The target is a bacterial 2-amino-4-hydroxy-6-hydroxymethyldihydropteridine pyrophosphokinase, an enzyme of folate biosynthesis; the chain shown may be one domain of it.

Target sequence: MNKLVISIGSNSKDREWQVENCIKWLKSKLSGVSHSEIYNSAASNGKDPDYLNVVMKAKCRENFDEINKKLKDYESVCGRTPLSKQTGEIPMDLDIIIWNGEIVRERDFNQEYFQTGWQQLEK

The binder is an antibody Fv, a heavy-chain and a light-chain variable domain, each numbered sequentially from its first residue.

Starting binder sequence: VH: EVQLVESGGGLIQPGGSLRLSCSASEFIYGISARTWVRQAPGKGLEWVSIIRTSGRPNYADSVKGRFSISRDDSRNTLYLQMNSLRAEDTAVYYCARMELLTYVTDDDDEKEIWGQGTMVTVSS VL: QSALTQPPSASGSPGQSVTISCTGTRSDVVFFDLVSWYQQHPGKAPKLIISEGSKRPSGVPARFSGSKSGNRASLTVSGLQTEDEADYYCSSPDFSSKMEVFGTGTKVTVL

Co-folded model of the target and the binder:
Amino acid sequence: MNKLVISIGSNSKDREWQVENCIKWLKSKLSGVSHSEIYNSAASNGKDPDYLNVVMKAKCRENFDEINKKLKDYESVCGRTPLSKQTGEIPMDLDIIIWNGEIVRERDFNQEYFQTGWQQLEK
Amino acid sequence: EVQLVESGGGLIQPGGSLRLSCSASEFIYGISARTWVRQAPGKGLEWVSIIRTSGRPNYADSVKGRFSISRDDSRNTLYLQMNSLRAEDTAVYYCARMELLTYVTDDDDEKEIWGQGTMVTVSS
Amino acid sequence: QSALTQPPSASGSPGQSVTISCTGTRSDVVFFDLVSWYQQHPGKAPKLIISEGSKRPSGVPARFSGSKSGNRASLTVSGLQTEDEADYYCSSPDFSSKMEVFGTGTKVTVL
Repeated sequence: MNKLVISIGSNSKDREWQVENCIKWLKSKLSGVSHSEIYNSAASNGKDPDYLNVVMKAKCRENFDEINKKLKDYESVCGRTPLSKQTGEIPMDLDIIIWNGEIVRERDFNQEYFQTGWQQLEK
Repeated sequence: EVQLVESGGGLIQPGGSLRLSCSASEFIYGISARTWVRQAPGKGLEWVSIIRTSGRPNYADSVKGRFSISRDDSRNTLYLQMNSLRAEDTAVYYCARMELLTYVTDDDDEKEIWGQGTMVTVSS
Repeated sequence: QSALTQPPSASGSPGQSVTISCTGTRSDVVFFDLVSWYQQHPGKAPKLIISEGSKRPSGVPARFSGSKSGNRASLTVSGLQTEDEADYYCSSPDFSSKMEVFGTGTKVTVL
């Protein structure tokens, strides 16, 4: 079993709906799931709407590329397009931050929007 | 044990307004989604509206712009303001409370509490 | 129109199994991994019996099971009992409308 830590975020008008469905979906696809509270964070550019964020620990049988592809496919189901970054409205942002104990997205790992949730899980 | 009771249904002419209430028998704690679902006589179920802890609502396209969901936590009450009513809005209206996922790992306790419904009839 | 289509009826004898389908026109809009199933007896509010595709809430008998394949979700009631006679609805988030949608409903008759 592979271990992963996922950062979940949304700043769309329906962001609660998006985050709640995403958590339910991840629980249906992953095992050993635990996650942080849903919390707010400011967008990094100070102009875009605030995010709702969750950090999730889980396990999966897939390798990194397989599970990462599933996460990116789910982002597309949520309505994310290449234009999302131009409009500043991200319906779903799903990233693997830690994979089998190794940090694979160091910049994201160091950000407050990740650390707030990670600290709730890291006991 | 929490019970939900809907009220405010009745007969109204097209174009009229009604306000439905959904009262809880006990204080409803924090993290939940509160919803309205309707069922026309002899027909299936339809999600009408949802409001979450943040206060941000969602609506079915069929009611968007005419219906407004709100809550008053001090009175343990959920409301549905229905304006510009049409014959197609005739239905039993249920309120329901859905427990949202928490930051803790317990995923086998999805609890939904439903009221008994209140009838809205829109007819000339 | 966001439709989850169900057969209007299904039937079985006590002890048999009944399977109800829930089919959408677009799997990328209606998300079948998150299908819920509701049971509704006449004159009563709906009751959640399956969530997240296959999860049974506490108190729901094990004879109720949910599954999913492609753009189809299924509810199976095994060991059919007379109290299982009811209407059954699937429900799923619809990412186009940003709202949940119900299926058309299936009346299950126990013969």

Every structure and every outcome described here is computed, not measured at the bench.

The site on the target combines helix and loop. One helical stretch offers acidic E16 and E20 beside aromatic W17, with N21, K24 and W25 further along. K27, K29, Y74, V77 and C78 lie nearby, and loops contribute D14 and the run from S31 to I38. In the starting model, heavy-chain CDR-H2 meets the acidic end: R52 forms a salt bridge with target E20, and S54 hydrogen-bonds to target E16. Light-chain F95 rests against target W17, N21, V77 and C78, while light-chain D33 and K98 form salt bridges with target K29 and D14. This design is the first reference.

The first trial makes the mutation heavy-chain D107→T, in CDR-H3. The interaction made by the D107→T variant is predicted to keep about the strength of the reference, which stays in place. D107 only grazes target K27, and T107 has no lasting contact at all. A side chain that does so little probably has little to lose.

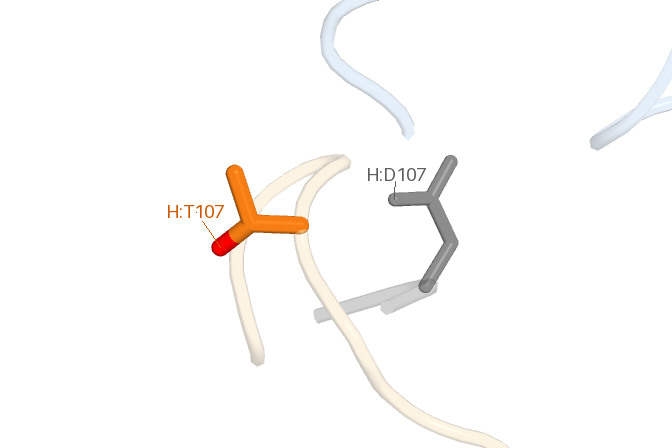
Heavy-chain D107→T, with the old side chain in gray and the new one in orange; target residues are blue in these close-ups, though none is near enough to be drawn here. Throughout, dashed lines are the polar contacts of just the one model drawn; the text follows the consensus of the predictions, so the two can differ.

The next trial pairs heavy-chain R52→N, in CDR-H2, with heavy-chain Y103→M, in CDR-H3. As long as both are included, the binder is expected to track the reference closely, and the reference is kept. R52 lies against target E16, W17 and E20 and pairs with E20 by charge; N52 keeps only E16. Y103 touches target E37, whereas M103 settles on S36 and Q120. Heavy-chain L100 also loses its contact with E20. The new contacts may offset the lost ones, but the pair cannot be separated.

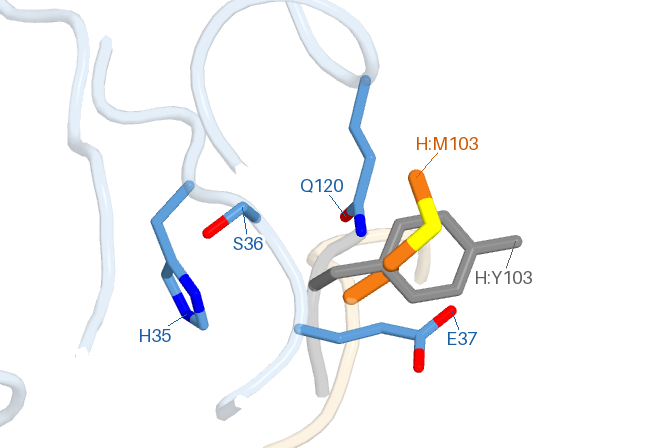
Heavy-chain Y103→M near target residues H35, S36, E37 and Q120.

Here heavy-chain R56→L, in CDR-H2, is examined together with heavy-chain D106→R, in CDR-H3. Binding to the target is predicted to be essentially unaffected by them, so the reference does not change. R56 sits close to target R15, a like charge; L56 avoids that but finds no steady partner. D106 has no steady contact, and R106 merely brushes target K27. Relief at one position may be balanced by a positive charge placed near another at the second.

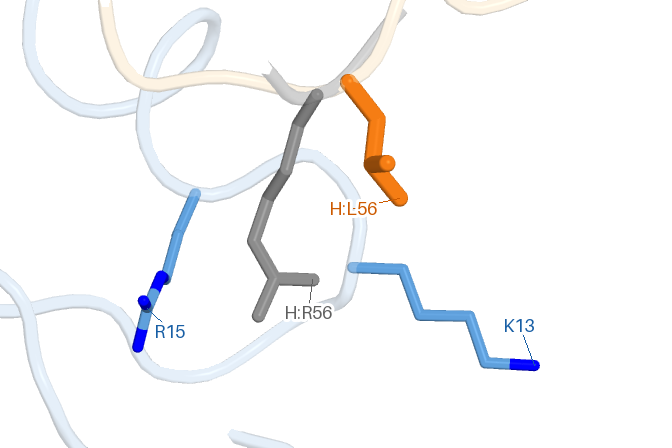
Heavy-chain R56→L near target residues K13 and R15.

Another trial joins heavy-chain T102→S, in CDR-H3, to light-chain M99→T, in CDR-L3. The affinity conferred by the pair is predicted to trail that of the reference, which is retained. In the reference, T102 lightly touches target H35 and M99 lightly touches target W17. The variant's placement on the target is too uncertain for its contacts to be read. Threonine is smaller and more polar than methionine, which may suit a spot beside tryptophan less well, but T102→S could equally be responsible.

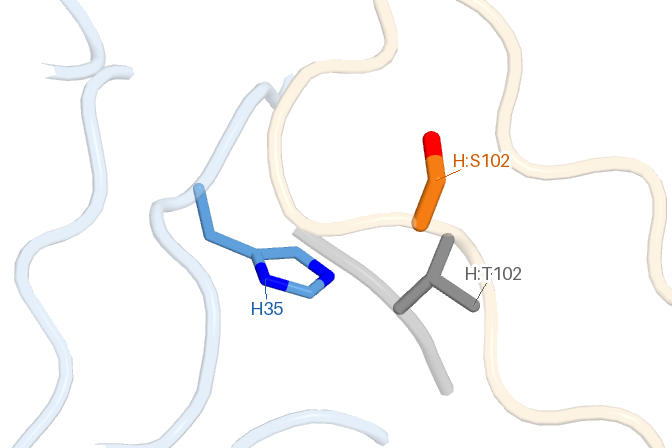
Heavy-chain T102→S near target residue H35.

Next comes heavy-chain L101→I, in CDR-H3. The interaction made by the L101→I variant is predicted to keep roughly the strength of the reference, which stands. L101 rests on target I23, and I101 has no steady contact. The predicted cost of losing this one hydrophobic contact is evidently small.

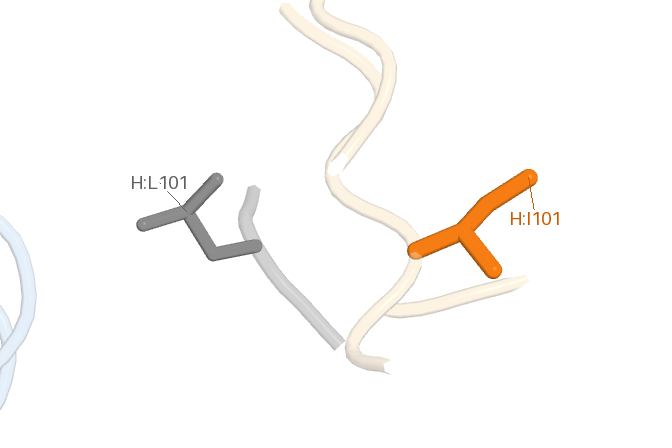
Heavy-chain L101→I, with no target residue near enough to be drawn.

Heavy-chain N58→L, in CDR-H2, is tried alone. As long as it is included, the binder is expected to perform about as well as the reference, which is not replaced. N58 has no steady contact, while L58 lies against target W17, and heavy-chain D106 gains contact with target V33. In exchange, heavy-chain R52 leaves E16, the S54 side chain loses its hydrogen bond to E16, and L100 leaves E20. A hydrophobic gain seems to be offset by losses at the acidic residues.

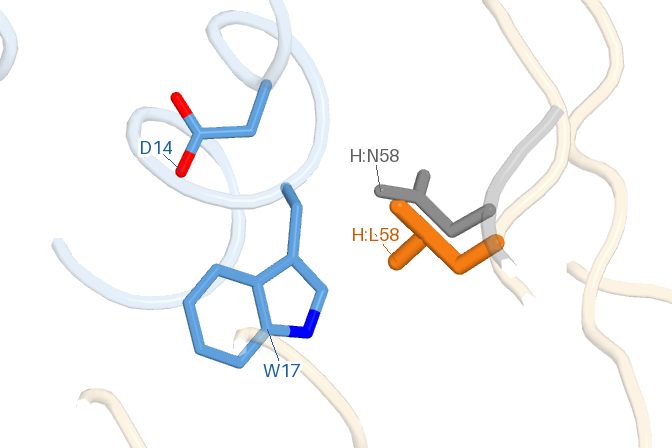
Heavy-chain N58→L near target residues D14 and W17.

Here light-chain D33→R, in CDR-L1, is examined with light-chain K98→V, in CDR-L3. Binding to the target is predicted to be greatly diminished by the pair, and the reference remains. D33 hydrogen-bonds to target W25 and forms a salt bridge with target K29; K98 forms one with target D14. No dependable arrangement is predicted for the variant. The likely reason is charge: arginine would face a lysine, and valine cannot pair with an aspartate. The share of each mutation is unknown.

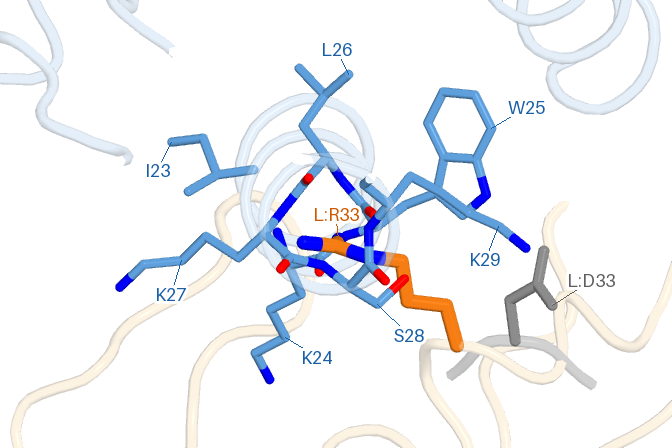
Light-chain D33→R placed among target residues I23 to K29.

Light-chain F95→I, in CDR-L3, is a single mutation. The affinity conferred by F95→I is predicted to fall far below that of the reference, which is kept. F95 nestles among target W17, N21, V77 and C78, but the variant has no reliably predicted placement. Isoleucine is hydrophobic too, yet it is smaller and not aromatic, so it probably fills this pocket-like cluster less well.

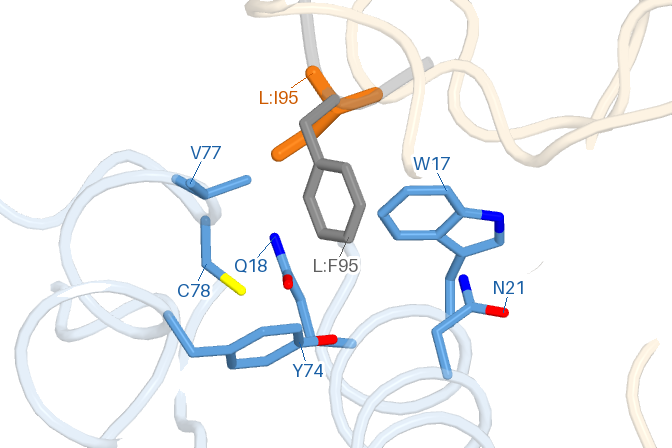
Light-chain F95→I near target residues W17, Q18, N21, Y74, V77 and C78.

The following trial combines heavy-chain R52→G, in CDR-H2, with light-chain D28→F, in CDR-L1. The interaction made by this variant is predicted to lose a great deal of strength against the reference, which stays. R52 touches E16, W17 and E20 on the target, while D28 has no steady contact; again the variant's pose is too unsure to interpret. Glycine has no side chain with which to reach the acidic residues, where asparagine at least kept E16. Still, D28→F may share the blame.

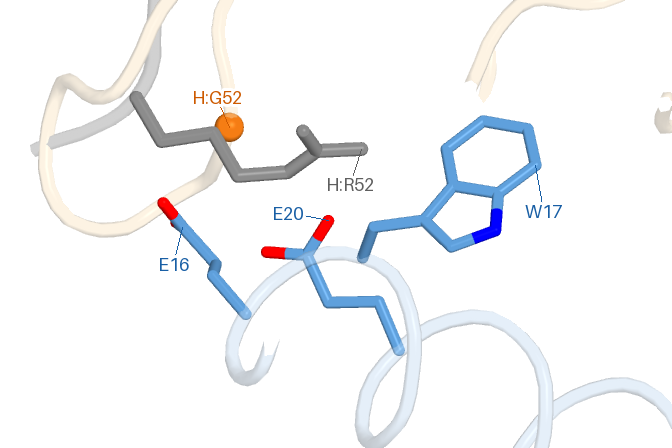
Heavy-chain R52→G near target residues E16, W17 and E20.

Heavy-chain Y103→K, in CDR-H3, is now tested alone. As long as it is included, the binder is expected to stay level with the reference, which is unchanged. Y103 touches target E37; K103 has no steady contact, and heavy-chain R52 and L100 both lose their packing against E20. These losses would suggest a weaker binder, so the contacts do not explain the result.

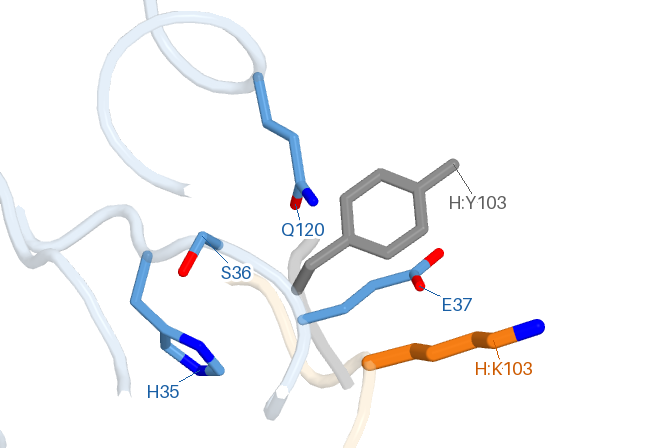
Heavy-chain Y103→K near target residues H35, S36, E37 and Q120.

Here heavy-chain L100→I is added to heavy-chain Y103→K, both in CDR-H3. Binding to the target is predicted to be practically unaffected by the pair, and the reference holds. L100 rests on target E20, while I100 just reaches K24; K103 just reaches H35. Light-chain L34 also loses contact with target N21. The contacts at these two heavy-chain positions appear to be peripheral in this model.

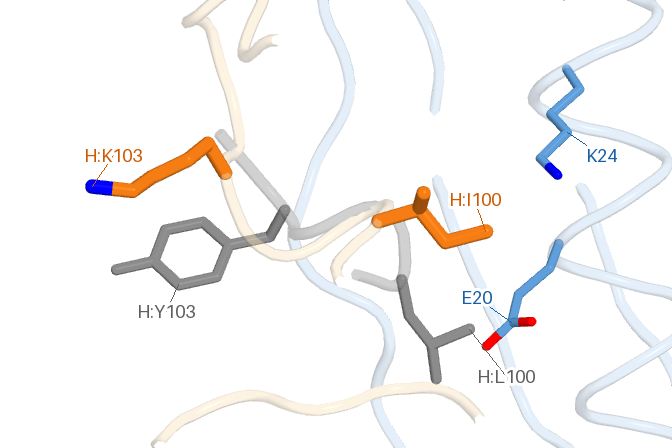
Heavy-chain L100→I and Y103→K, with target residues E20 and K24.

Light-chain L34→I lies in CDR-L1. The affinity conferred by L34→I is predicted to exceed that of the reference, so the mutation is carried forward. Both side chains lie against the same target residues, N21, K24 and W25, so the direct contacts do not account for the gain. Elsewhere, heavy-chain D106 gains a backbone-to-backbone hydrogen bond with target V33, and light-chain K98 gains contact with W17, although light-chain K55 now sits near like-charged K27. The gain may come from these wider adjustments.

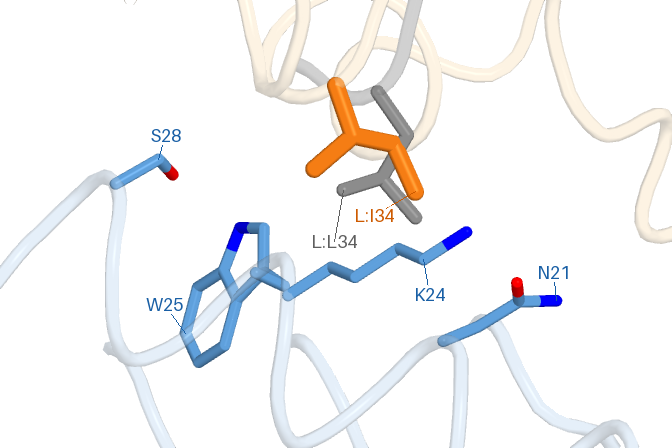
Light-chain L34→I near target residues N21, K24, W25 and S28.

With I34 in place, the next trial is heavy-chain V104→G, in CDR-H3. The interaction made by the V104→G variant is predicted to gain strength over the reference, and G104 is carried forward. V104 only skims target S34 and H35. G104 forms a backbone-to-backbone hydrogen bond with H35, and neighboring heavy-chain T105 now touches S34. The added hydrogen bond probably contributes.

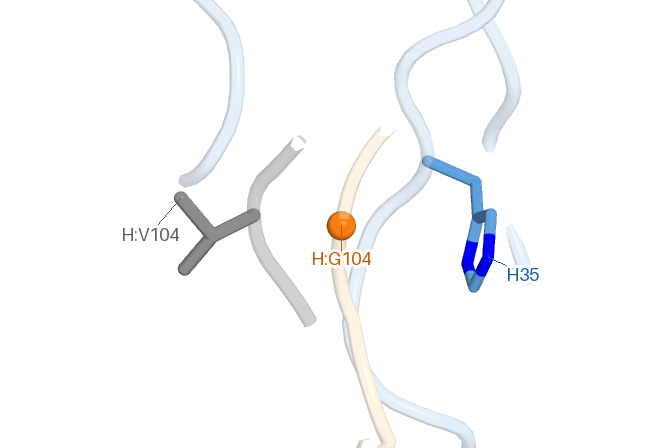
Heavy-chain V104→G near target residue H35.

Heavy-chain S54→G, in CDR-H2, is tried on this updated reference. As long as S54→G is included, the binder is expected to underperform the reference by a wide margin, so S54 stays. S54 hydrogen-bonds to target E16 through both its backbone and its side chain; G54 only grazes E16. Glycine lacks the hydroxyl group, which makes the side-chain bond impossible and probably explains part of the loss.

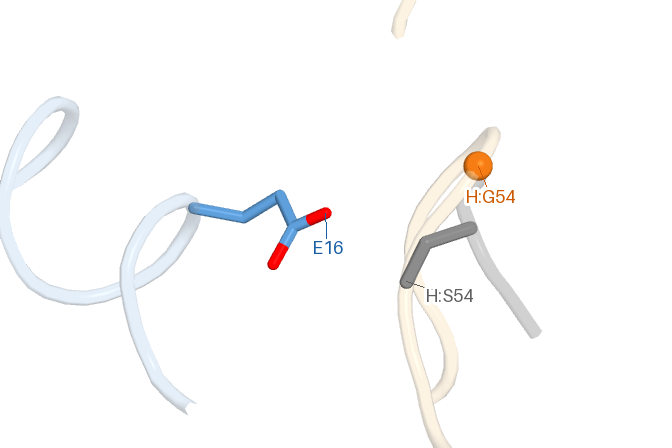
Heavy-chain S54→G near target residue E16.

Here light-chain F32→M, in CDR-L1, is examined with light-chain M99→I, in CDR-L3. Binding to the target is predicted to be enhanced by the pair, and both are carried forward. Position 32 has no steady contact before or after. M99 lightly touches target W17, while I99 makes a backbone hydrogen bond to it. In CDR-H2, the T53 backbone bonds to E16, R56 forms a salt bridge with D14, and N58 hydrogen-bonds to D14. Against this, light-chain K98 loses its salt bridge with D14, heavy-chain E110 loses one with K24, and D106 leaves G32. The new polar contacts may outweigh the old, but neither mutation can claim the credit alone.

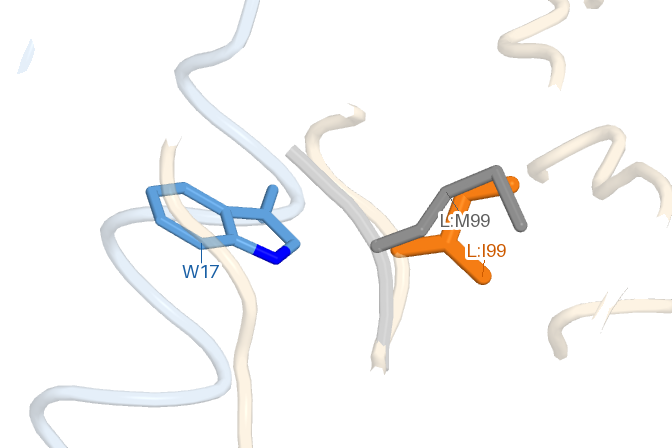
Light-chain M99→I near target residue W17.

Now heavy-chain R56→D, in CDR-H2, is paired with heavy-chain G104→Y, in CDR-H3. The affinity conferred by the pair is predicted to trail that of the reference by a large margin, and neither is kept. R56 pairs with target D14 and bonds to the K13 backbone; D56 instead sits near like-charged E16. Y104 keeps the backbone bond to H35, so that bond cannot explain the drop. The T53 bond to E16 and the N58 bond to D14 also vanish, while light-chain K98 and E100 gain salt bridges with D14 and K24. Reversed charge at position 56 is a likely cause, though the bulky tyrosine may contribute.

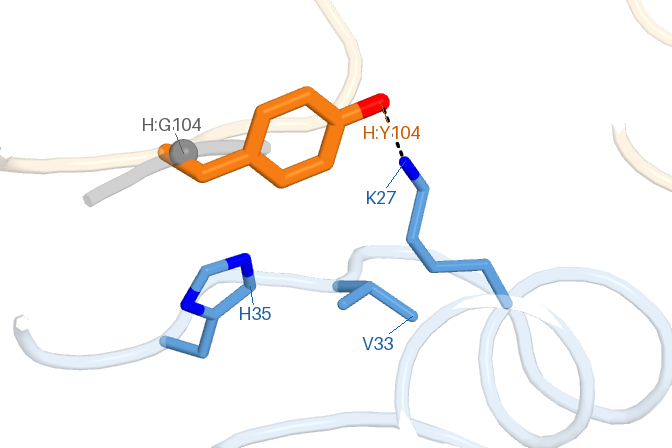
Heavy-chain G104→Y near target residues K27, V33 and H35.

The overall best design is therefore the start plus light-chain L34→I, F32→M and M99→I and heavy-chain V104→G. It is predicted to be far better than the start.

Final binder sequence: VH: EVQLVESGGGLIQPGGSLRLSCSASEFIYGISARTWVRQAPGKGLEWVSIIRTSGRPNYADSVKGRFSISRDDSRNTLYLQMNSLRAEDTAVYYCARMELLTYGTDDDDEKEIWGQGTMVTVSS VL: QSALTQPPSASGSPGQSVTISCTGTRSDVVFMDIVSWYQQHPGKAPKLIISEGSKRPSGVPARFSGSKSGNRASLTVSGLQTEDEADYYCSSPDFSSKIEVFGTGTKVTVL

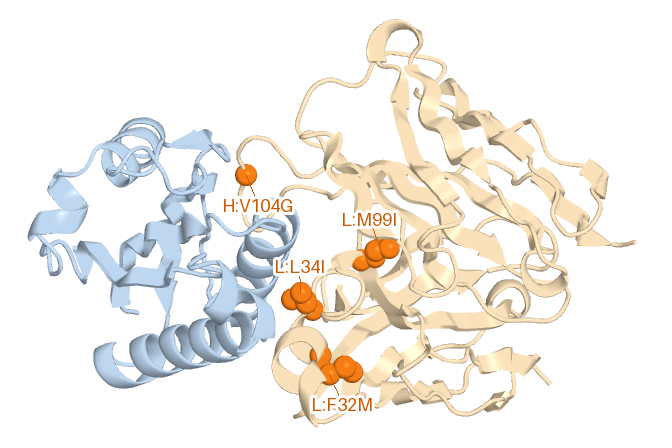
The whole final complex, with the target in pale blue, the binder in pale orange and the side chains that differ from the start as orange spheres.

What this target wants, as far as the predictions favor anything, is a polar and basic CDR-H2 over its acidic patch. Heavy-chain position 54 needs serine's hydrogen bonding to E16, and glycine should be avoided. At 52, arginine suits E16 and E20; asparagine is tolerated in one pairing, while glycine appears only in a poor one. At 56, arginine suits D14 in the final model. Leucine is tolerated in the starting context, but an acid near E16 looks unwise. On the light chain, position 95 calls for an aromatic side chain against W17, V77 and C78, and isoleucine is no substitute. Position 34 favors isoleucine over leucine. Position 99 seems to prefer a hydrophobic residue beside W17, though its variants were always tested in pairs. An acid at 33, facing K29, and a base at 98, near D14, are best kept, with the same caution. In CDR-H3, glycine at 104 is favored over valine, and tyrosine there is suspect but unproven. Heavy-chain positions 101, 103 and 107 tolerate the changes tried, as does 100 in its one paired test, so they carry less of the predicted binding.